# A minibinder against a hemerythrin-like protein

The target is a hemerythrin-like domain-containing protein from Hydrogenophaga, possibly one domain of a longer chain. Its binding site lies on helices and mixes aliphatic, aromatic and polar side chains. The binder had 88 residues. All structures and binding effects described here came from computation, not measurement.

Target sequence: MNPGADEGADGPLVWDDRLDSGVLAIDLQHRVLFQLLQRVASIQPADSGTALDEVLAQLQTYADYHFRYEEAWMLRQQADATTHAQHLRLHSGFVERLSAMKLQLEQGRLTILDLERFLRRWLIGHILEQDMPIIRRVQAQAPAS

Starting binder: LFKKVLKKLKKVLKKGKFKNKKIKKTFKKKYKKALKKLNKIAGGDDDDLDDLDGVDDFDLMKQPGFYERQDALNEVVEFYSENIGLSQ

A model of the two together, with the target as the first chain:
């Protein structure tokens, strides 16, 4: 997916250079999350629940790890308390929503496609709209480092 | 992914300009720590996600040491970003 080319449609899920912030540790972790999302998107509806369950468990575990890293990074960069608290709430909200969607999927009330669309929109949107502005601000204000 | 990052950092260690000996020594130490942890598990290129042969690649996330490898890699790339990449 190129930036701007497939925003109105379900295009292929490919890494977009706009997601690279230049903070290499965060970019690396975002790429891991993106690869896990690509794995979810590749699971066929006819596949057993075991494969999906394993990928979603890996995604949830890695997301928890990444969120803790990102939250600590923002604190070290002296992001204001309101911005830091907002990120904590957004991250907790994602974990709660993912858990709820996994249950709905098991109950037949949600499709794998619905879940993949949520994950794609949340992750990419969170990186671009929440993470990136903070990272860009920090980078613009640290020329002495 | 991890292997590609380490390859790029190896080039920086061998060909990069460092602000002083302490920064180079610290970078080398962190690089070697991350490389050792990757080699301990990888045994070569078996966990390269770009090969697309490994349905089991993500099962390795359940293996002991995956997050320790991630931590070590974070440390070296963080050090690079803060102390070397800006000065190169």

Binder helix 4 lay against target L36, R39 and Q58, while helix 5 ran from target Y62 and Y65 to L24 and A25. Each variant was built on the baseline, the best design up to that point.

## The ends of the interface

The first variant combined E78L and Y80W. Binder E78 had hydrogen-bonded to target Y69 and formed a salt bridge with R76, while Y80 rested on target L24. Predicted binding was equivalent to the baseline's. L78 only grazed the target and W80 still met L24, suggesting that the polar links were dispensable.

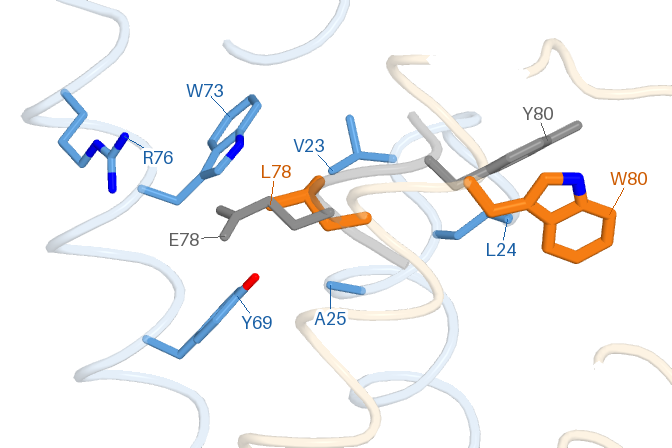
E78L and Y80W near target L24, Y69 and R76, with old side chains gray, new ones orange and target residues blue. Throughout, dashed lines are the polar contacts of just the one model drawn; the text counts only contacts that most of the models share.

Next came F58M and K62R. Binder F58 had covered target Q35, L36 and R39, and K62 had brushed E54 and Q58. Here predicted binding held steady. M58 kept the Q35 and L36 contacts. R62 formed a salt bridge with target E54 but approached positive R39, so attraction and repulsion may have cancelled.

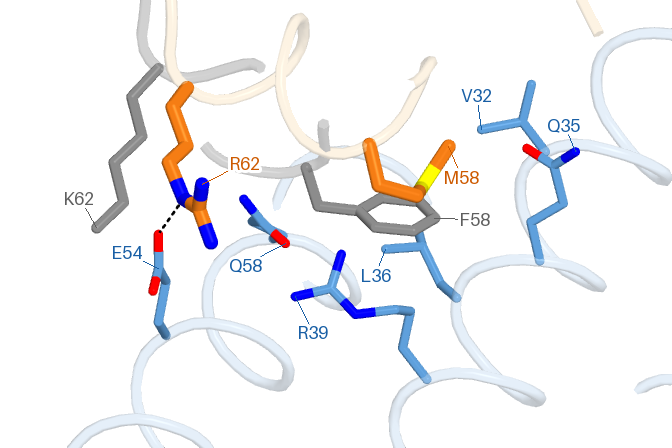
F58M and K62R near target L36, R39 and E54.

## Helix 5 and its neighbours

Q70H and L73I replaced a glutamine that hydrogen-bonded to target Y62 and lay against Y65, and a leucine on target L28. Predicted affinity improved, making this the baseline. H70 kept those interactions and reached target Q29, while I73 drew back from L28. A flat, polar ring plausibly suited the tyrosines, though neither change was tested alone.

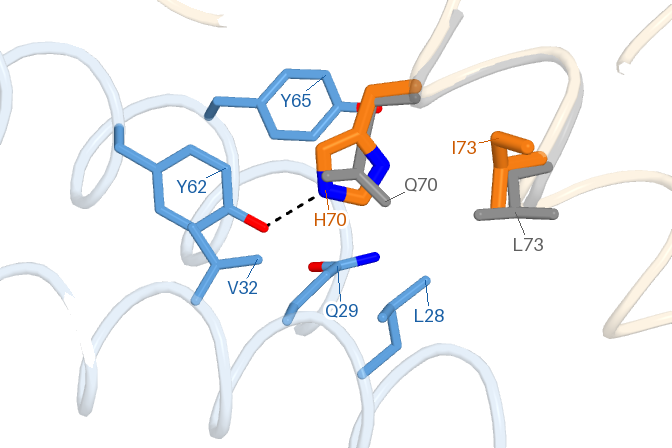
Q70H and L73I near target L28, Q29, Y62 and Y65.

F58W and N74Q enlarged the phenylalanine on target L36 and R39, and an asparagine hydrogen-bonded to target Q29 and Y65. The binder ended up binding worse in the model. W58 shifted from L36 toward target V55 and Q58, and Q74 lost the Y65 bond. Either side chain may have fitted poorly.

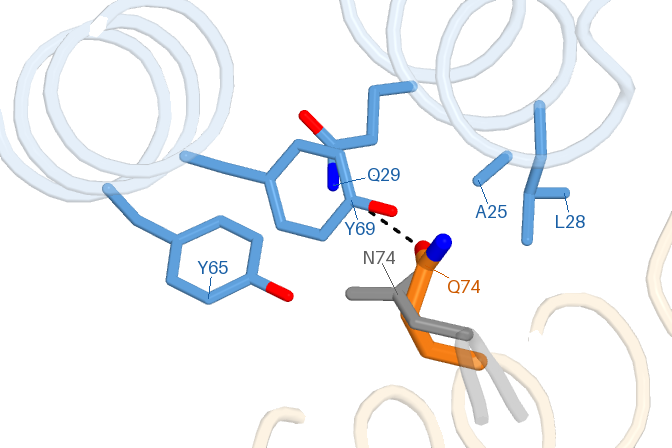
N74Q near target Q29, Y65 and Y69.

L1M, D57E and S81A altered binder residues that respectively covered target L28, R31 and V32, hydrogen-bonded to Q35, and skimmed L24. They were expected to leave binding as it was. M1 additionally reached Q35, E57 touched it without the bond, and A81 sat clear, apparently a minor rearrangement.

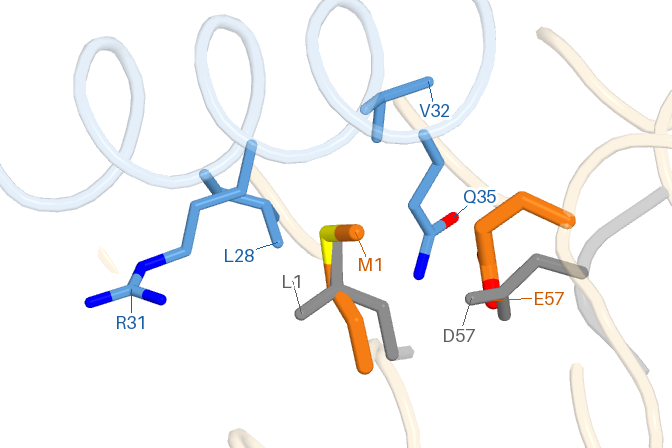
L1M and D57E near target L28, R31, V32 and Q35.

N74W, V77R and E78K replaced the binder's partners for target Q29 and Y65, for L24 and A25, and for Y69 and R76. This variant was flagged as probably far looser than the baseline. It could not be placed reliably on the target. Crowding, charge against a nonpolar patch, and lysine facing target R76 were all possible causes.

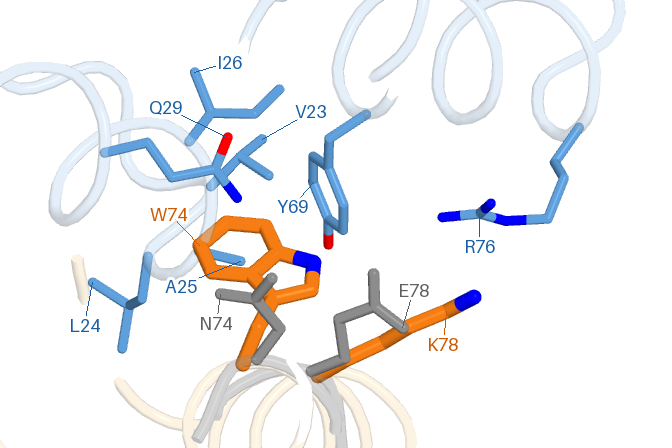
N74W and E78K near target Q29, Y69 and R76, with the variant laid onto the earlier design's pose.

Another variant joined D57E, D71K and E82K. Binder D57 had hydrogen-bonded to target Q35 and D71 to Y65, while E82 grazed S145. The prediction was far worse than the baseline's. All three replacements made little or no contact. Since D57E had been tolerated earlier, losing the Y65 bonds was a likely cause.

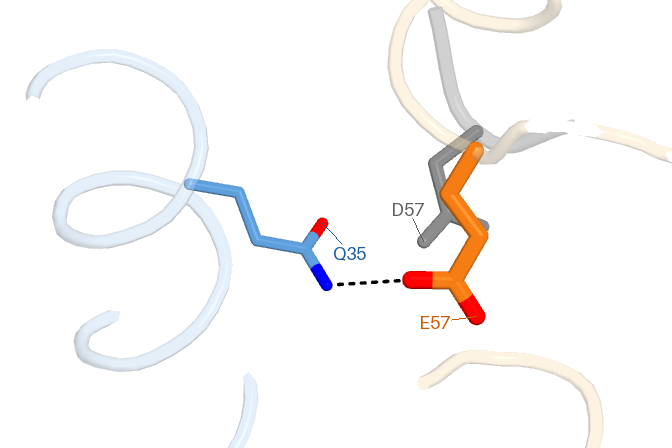
D57E beside target Q35.

D71Y, V77M and E82D changed the same Y65 partner, the valine on target L24 and A25, and the peripheral glutamate. Here computed binding fell sharply. Y71 hardly reached Y65, D82 touched nothing steadily, and M77 extended to target L28. Binder N74 also lost its bond to target Q29, hinting that larger side chains disturbed the helix's seating.

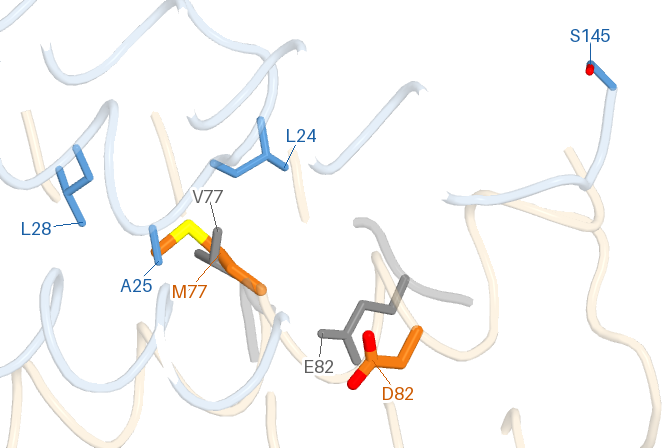
V77M and E82D with target L24, A25, L28 and S145.

K62M, Q63S and N74L followed. Binder K62 had brushed target E54 and Q58, Q63 had no steady partner, and N74 had bonded to target Q29 and Y65 beside Y69. Predicted affinity rose, and all three were carried forward. L74 nestled among target A25, Q29, Y65 and Y69, M62 settled on E54 and Q58, and S63 stayed clear. Added nonpolar packing probably outweighed the lost hydrogen bonds.

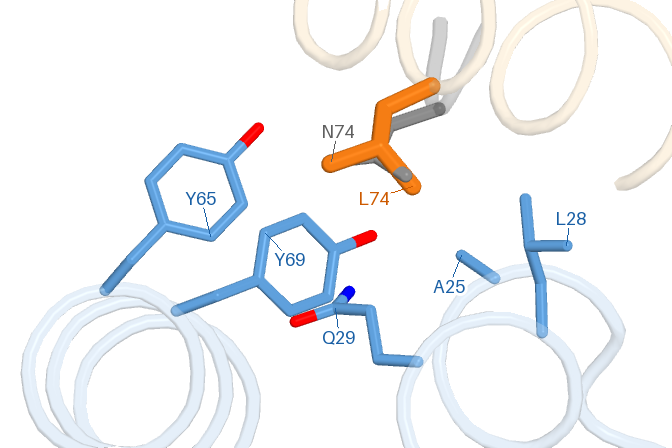
N74L among target A25, Q29, Y65 and Y69.

## Helix 4 and the tyrosine face

F58D and I73L replaced the ring now lying on target R39 and V55, and the isoleucine skimming L28. The modelled binder ended up binding far worse. L73 regained L28, but D58 had no steady contact, and binder M61 lost its backbone bond to target Q58. Aspartate seemed unable to replace the ring's broad surface, even with an arginine nearby.

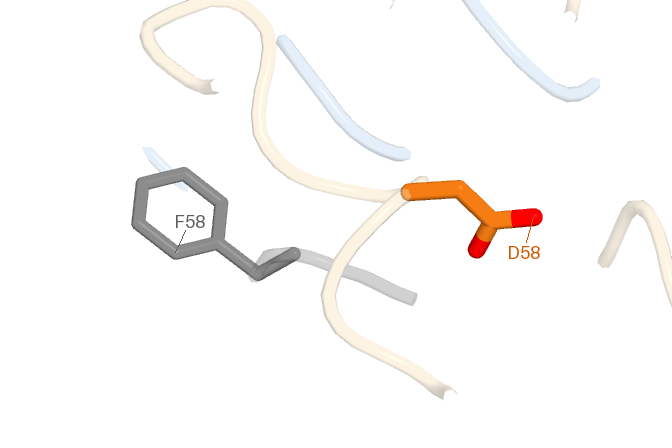
F58D, with the old binder laid onto the new pose and no target residue close enough to draw.

L1N, F66L and D71S changed the binder residues on target L28, R31 and V32, on Y62, and on Y65, respectively. They were expected to weaken binding greatly. N1 kept only R31, while L66 and S71 scarcely touched their tyrosines. The shorter reach at 66 and the missing hydrogen bond at 71 were plausible causes.

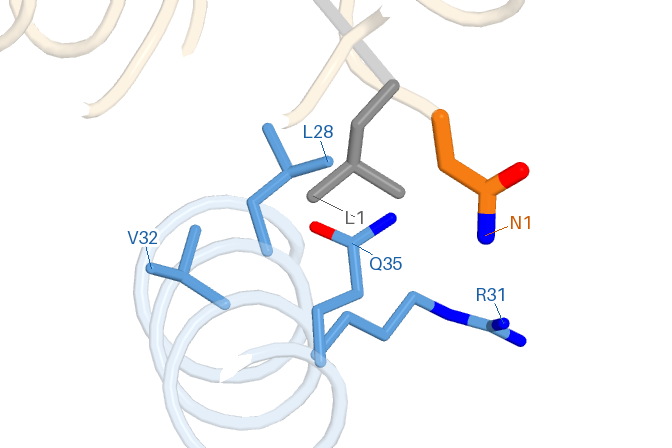
L1N near target L28, R31, V32 and Q35.

M61I and H70Q replaced a methionine on target V32, Q35 and L36, and the histidine now hydrogen-bonded to both target Y62 and Y65. The prediction was probably indistinguishable from the baseline's. I61 preserved the methionine's contacts, and Q70 still lay against both tyrosines without bonding. Filling that space may have mattered more than the bonds.

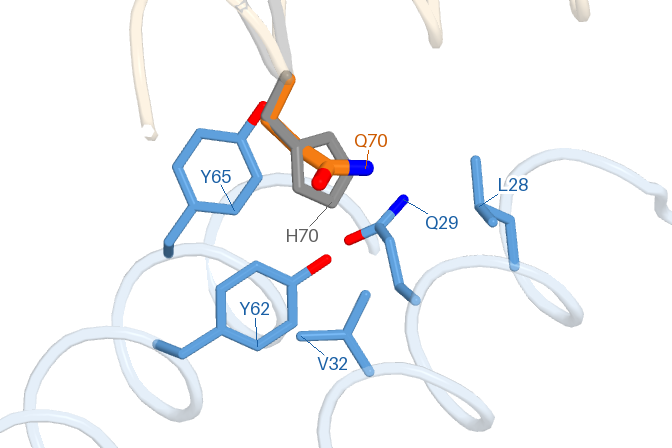
H70Q near target Q29, Y62 and Y65.

M62Y and H70S altered the methionine on target E54 and Q58 and the same histidine. Computed binding was far worse than the baseline's. Binder Y62 swung toward target L36 and hydrogen-bonded to R39, while S70 lost almost all contact. Serine probably left a gap, although the new ring may also have unsettled helix 4.

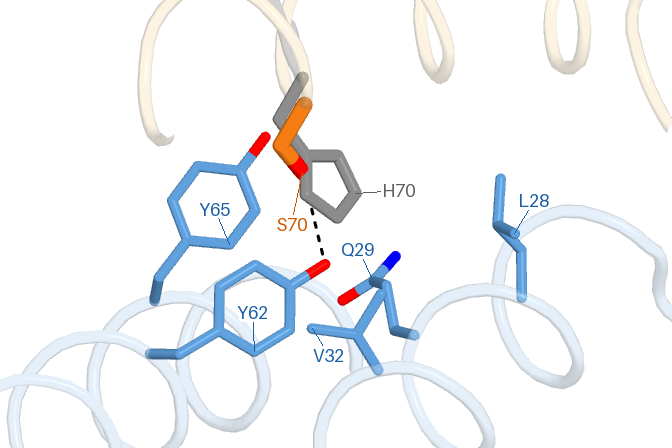
H70S near target Y62 and Y65.

F58L and V77F changed the residues on target R39 and V55 and on target L24 and A25. Here predicted binding dropped steeply. L58 traded V55 for Q35, F77 reached target L28, and binder M61 lost its backbone bond. Leucine may have been too short, or phenylalanine too bulky.

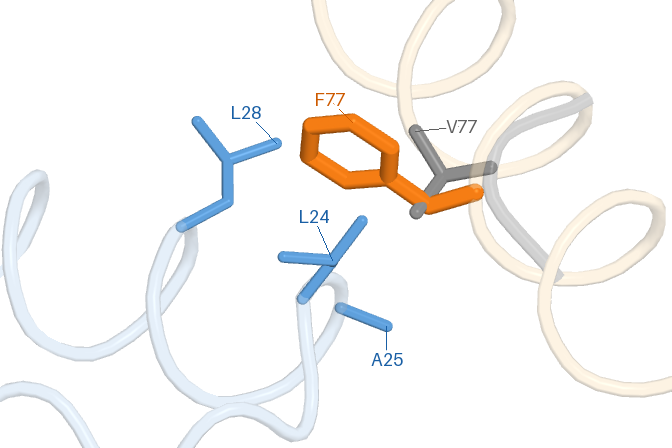
V77F near target L24, A25 and L28.

F58L appeared again with H70Y and E78F, which replaced the binder's hydrogen-bonding partners for target Y62, Y65 and Y69. Predicted affinity showed a large decline. No trustworthy placement emerged, so contacts could not explain it, though the added rings may have crowded the tyrosines.

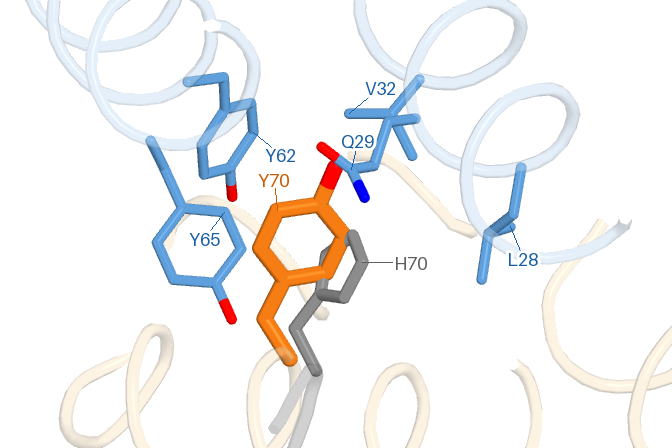
H70Y near target Q29, Y62 and Y65.

## The binder's N-terminus

L1G and R69F removed the leucine on target L28, R31 and V32, and a binder arginine with no steady partner. The modelled binder ended up binding better and became the baseline. Neither new residue held a contact, but binder F2 gained target V32, I73 settled on L28, and D71 regained a backbone bond to Y65. Any benefit was presumably indirect.

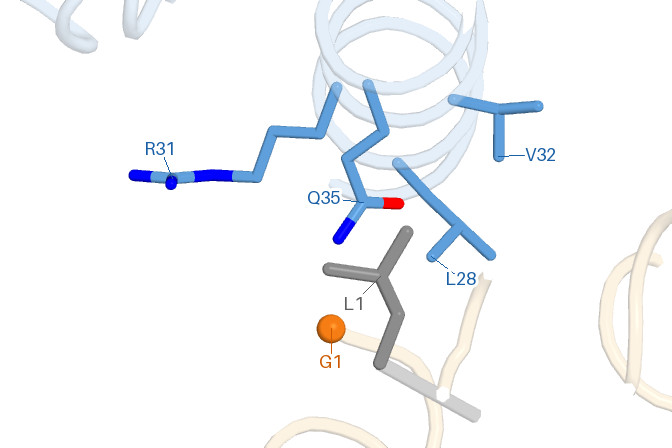
L1G near target L28, R31 and V32.

F2M and F66M replaced binder rings on target L28 and V32 and on target Y62. They were expected to weaken binding. M66 kept Y62, but M2 lost V32, and binder H70 lost target Q29 and its bond to Y65. Flexible methionines perhaps braced this region less well than rings.

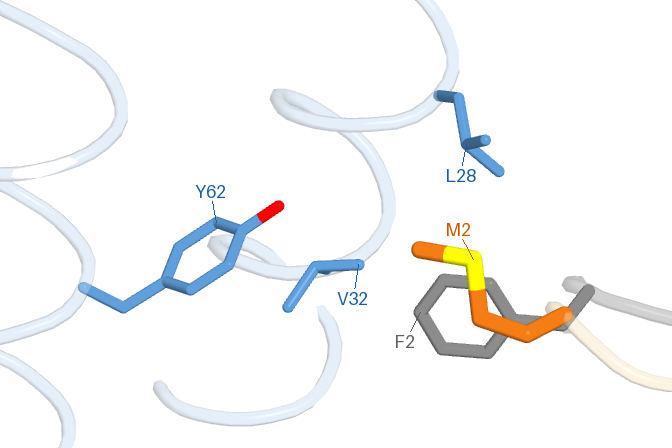
F2M near target L28, V32 and Y62.

## The whole interface

The best design carried L1G, K62M, Q63S, R69F, Q70H, L73I and N74L. It was predicted to bind far better than the start, with a confidently modelled interface.

Final binder: GFKKVLKKLKKVLKKGKFKNKKIKKTFKKKYKKALKKLNKIAGGDDDDLDDLDGVDDFDLMMSPGFYEFHDAILEVVEFYSENIGLSQ

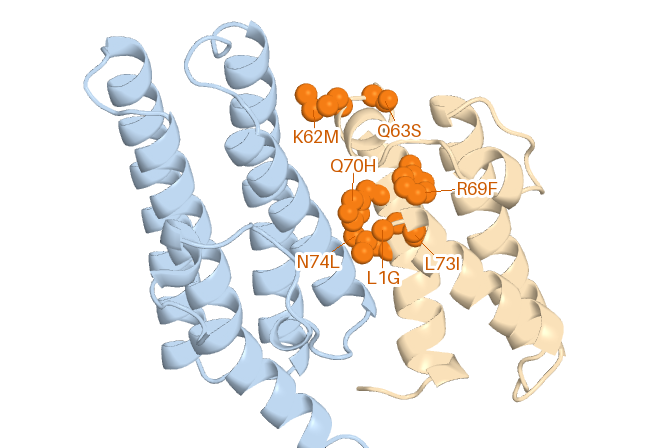
The final complex, with the target pale blue, the binder pale orange and side chains differing from the start as orange spheres.

Although changes were always tested in groups, the predictions favored close packing around target Y62, Y65 and Y69. On the binder, that meant phenylalanine at 66, histidine or glutamine at 70, a hydrogen-bonding aspartate at 71 and leucine at 74, alongside Y67, which was never varied. They also favored compact valine at 77 against target L24 and A25, and phenylalanine at 2 over L28 and V32. Helix 4 did well with phenylalanine at 58, methionine or isoleucine at 61 and methionine at 62. Methionine at 58 was also tolerated.

The changes to avoid, by these predictions, were replacing binder D71, enlarging V77, putting serine or tyrosine at 70, glutamine or tryptophan at 74, and aspartate, leucine or tryptophan at 58.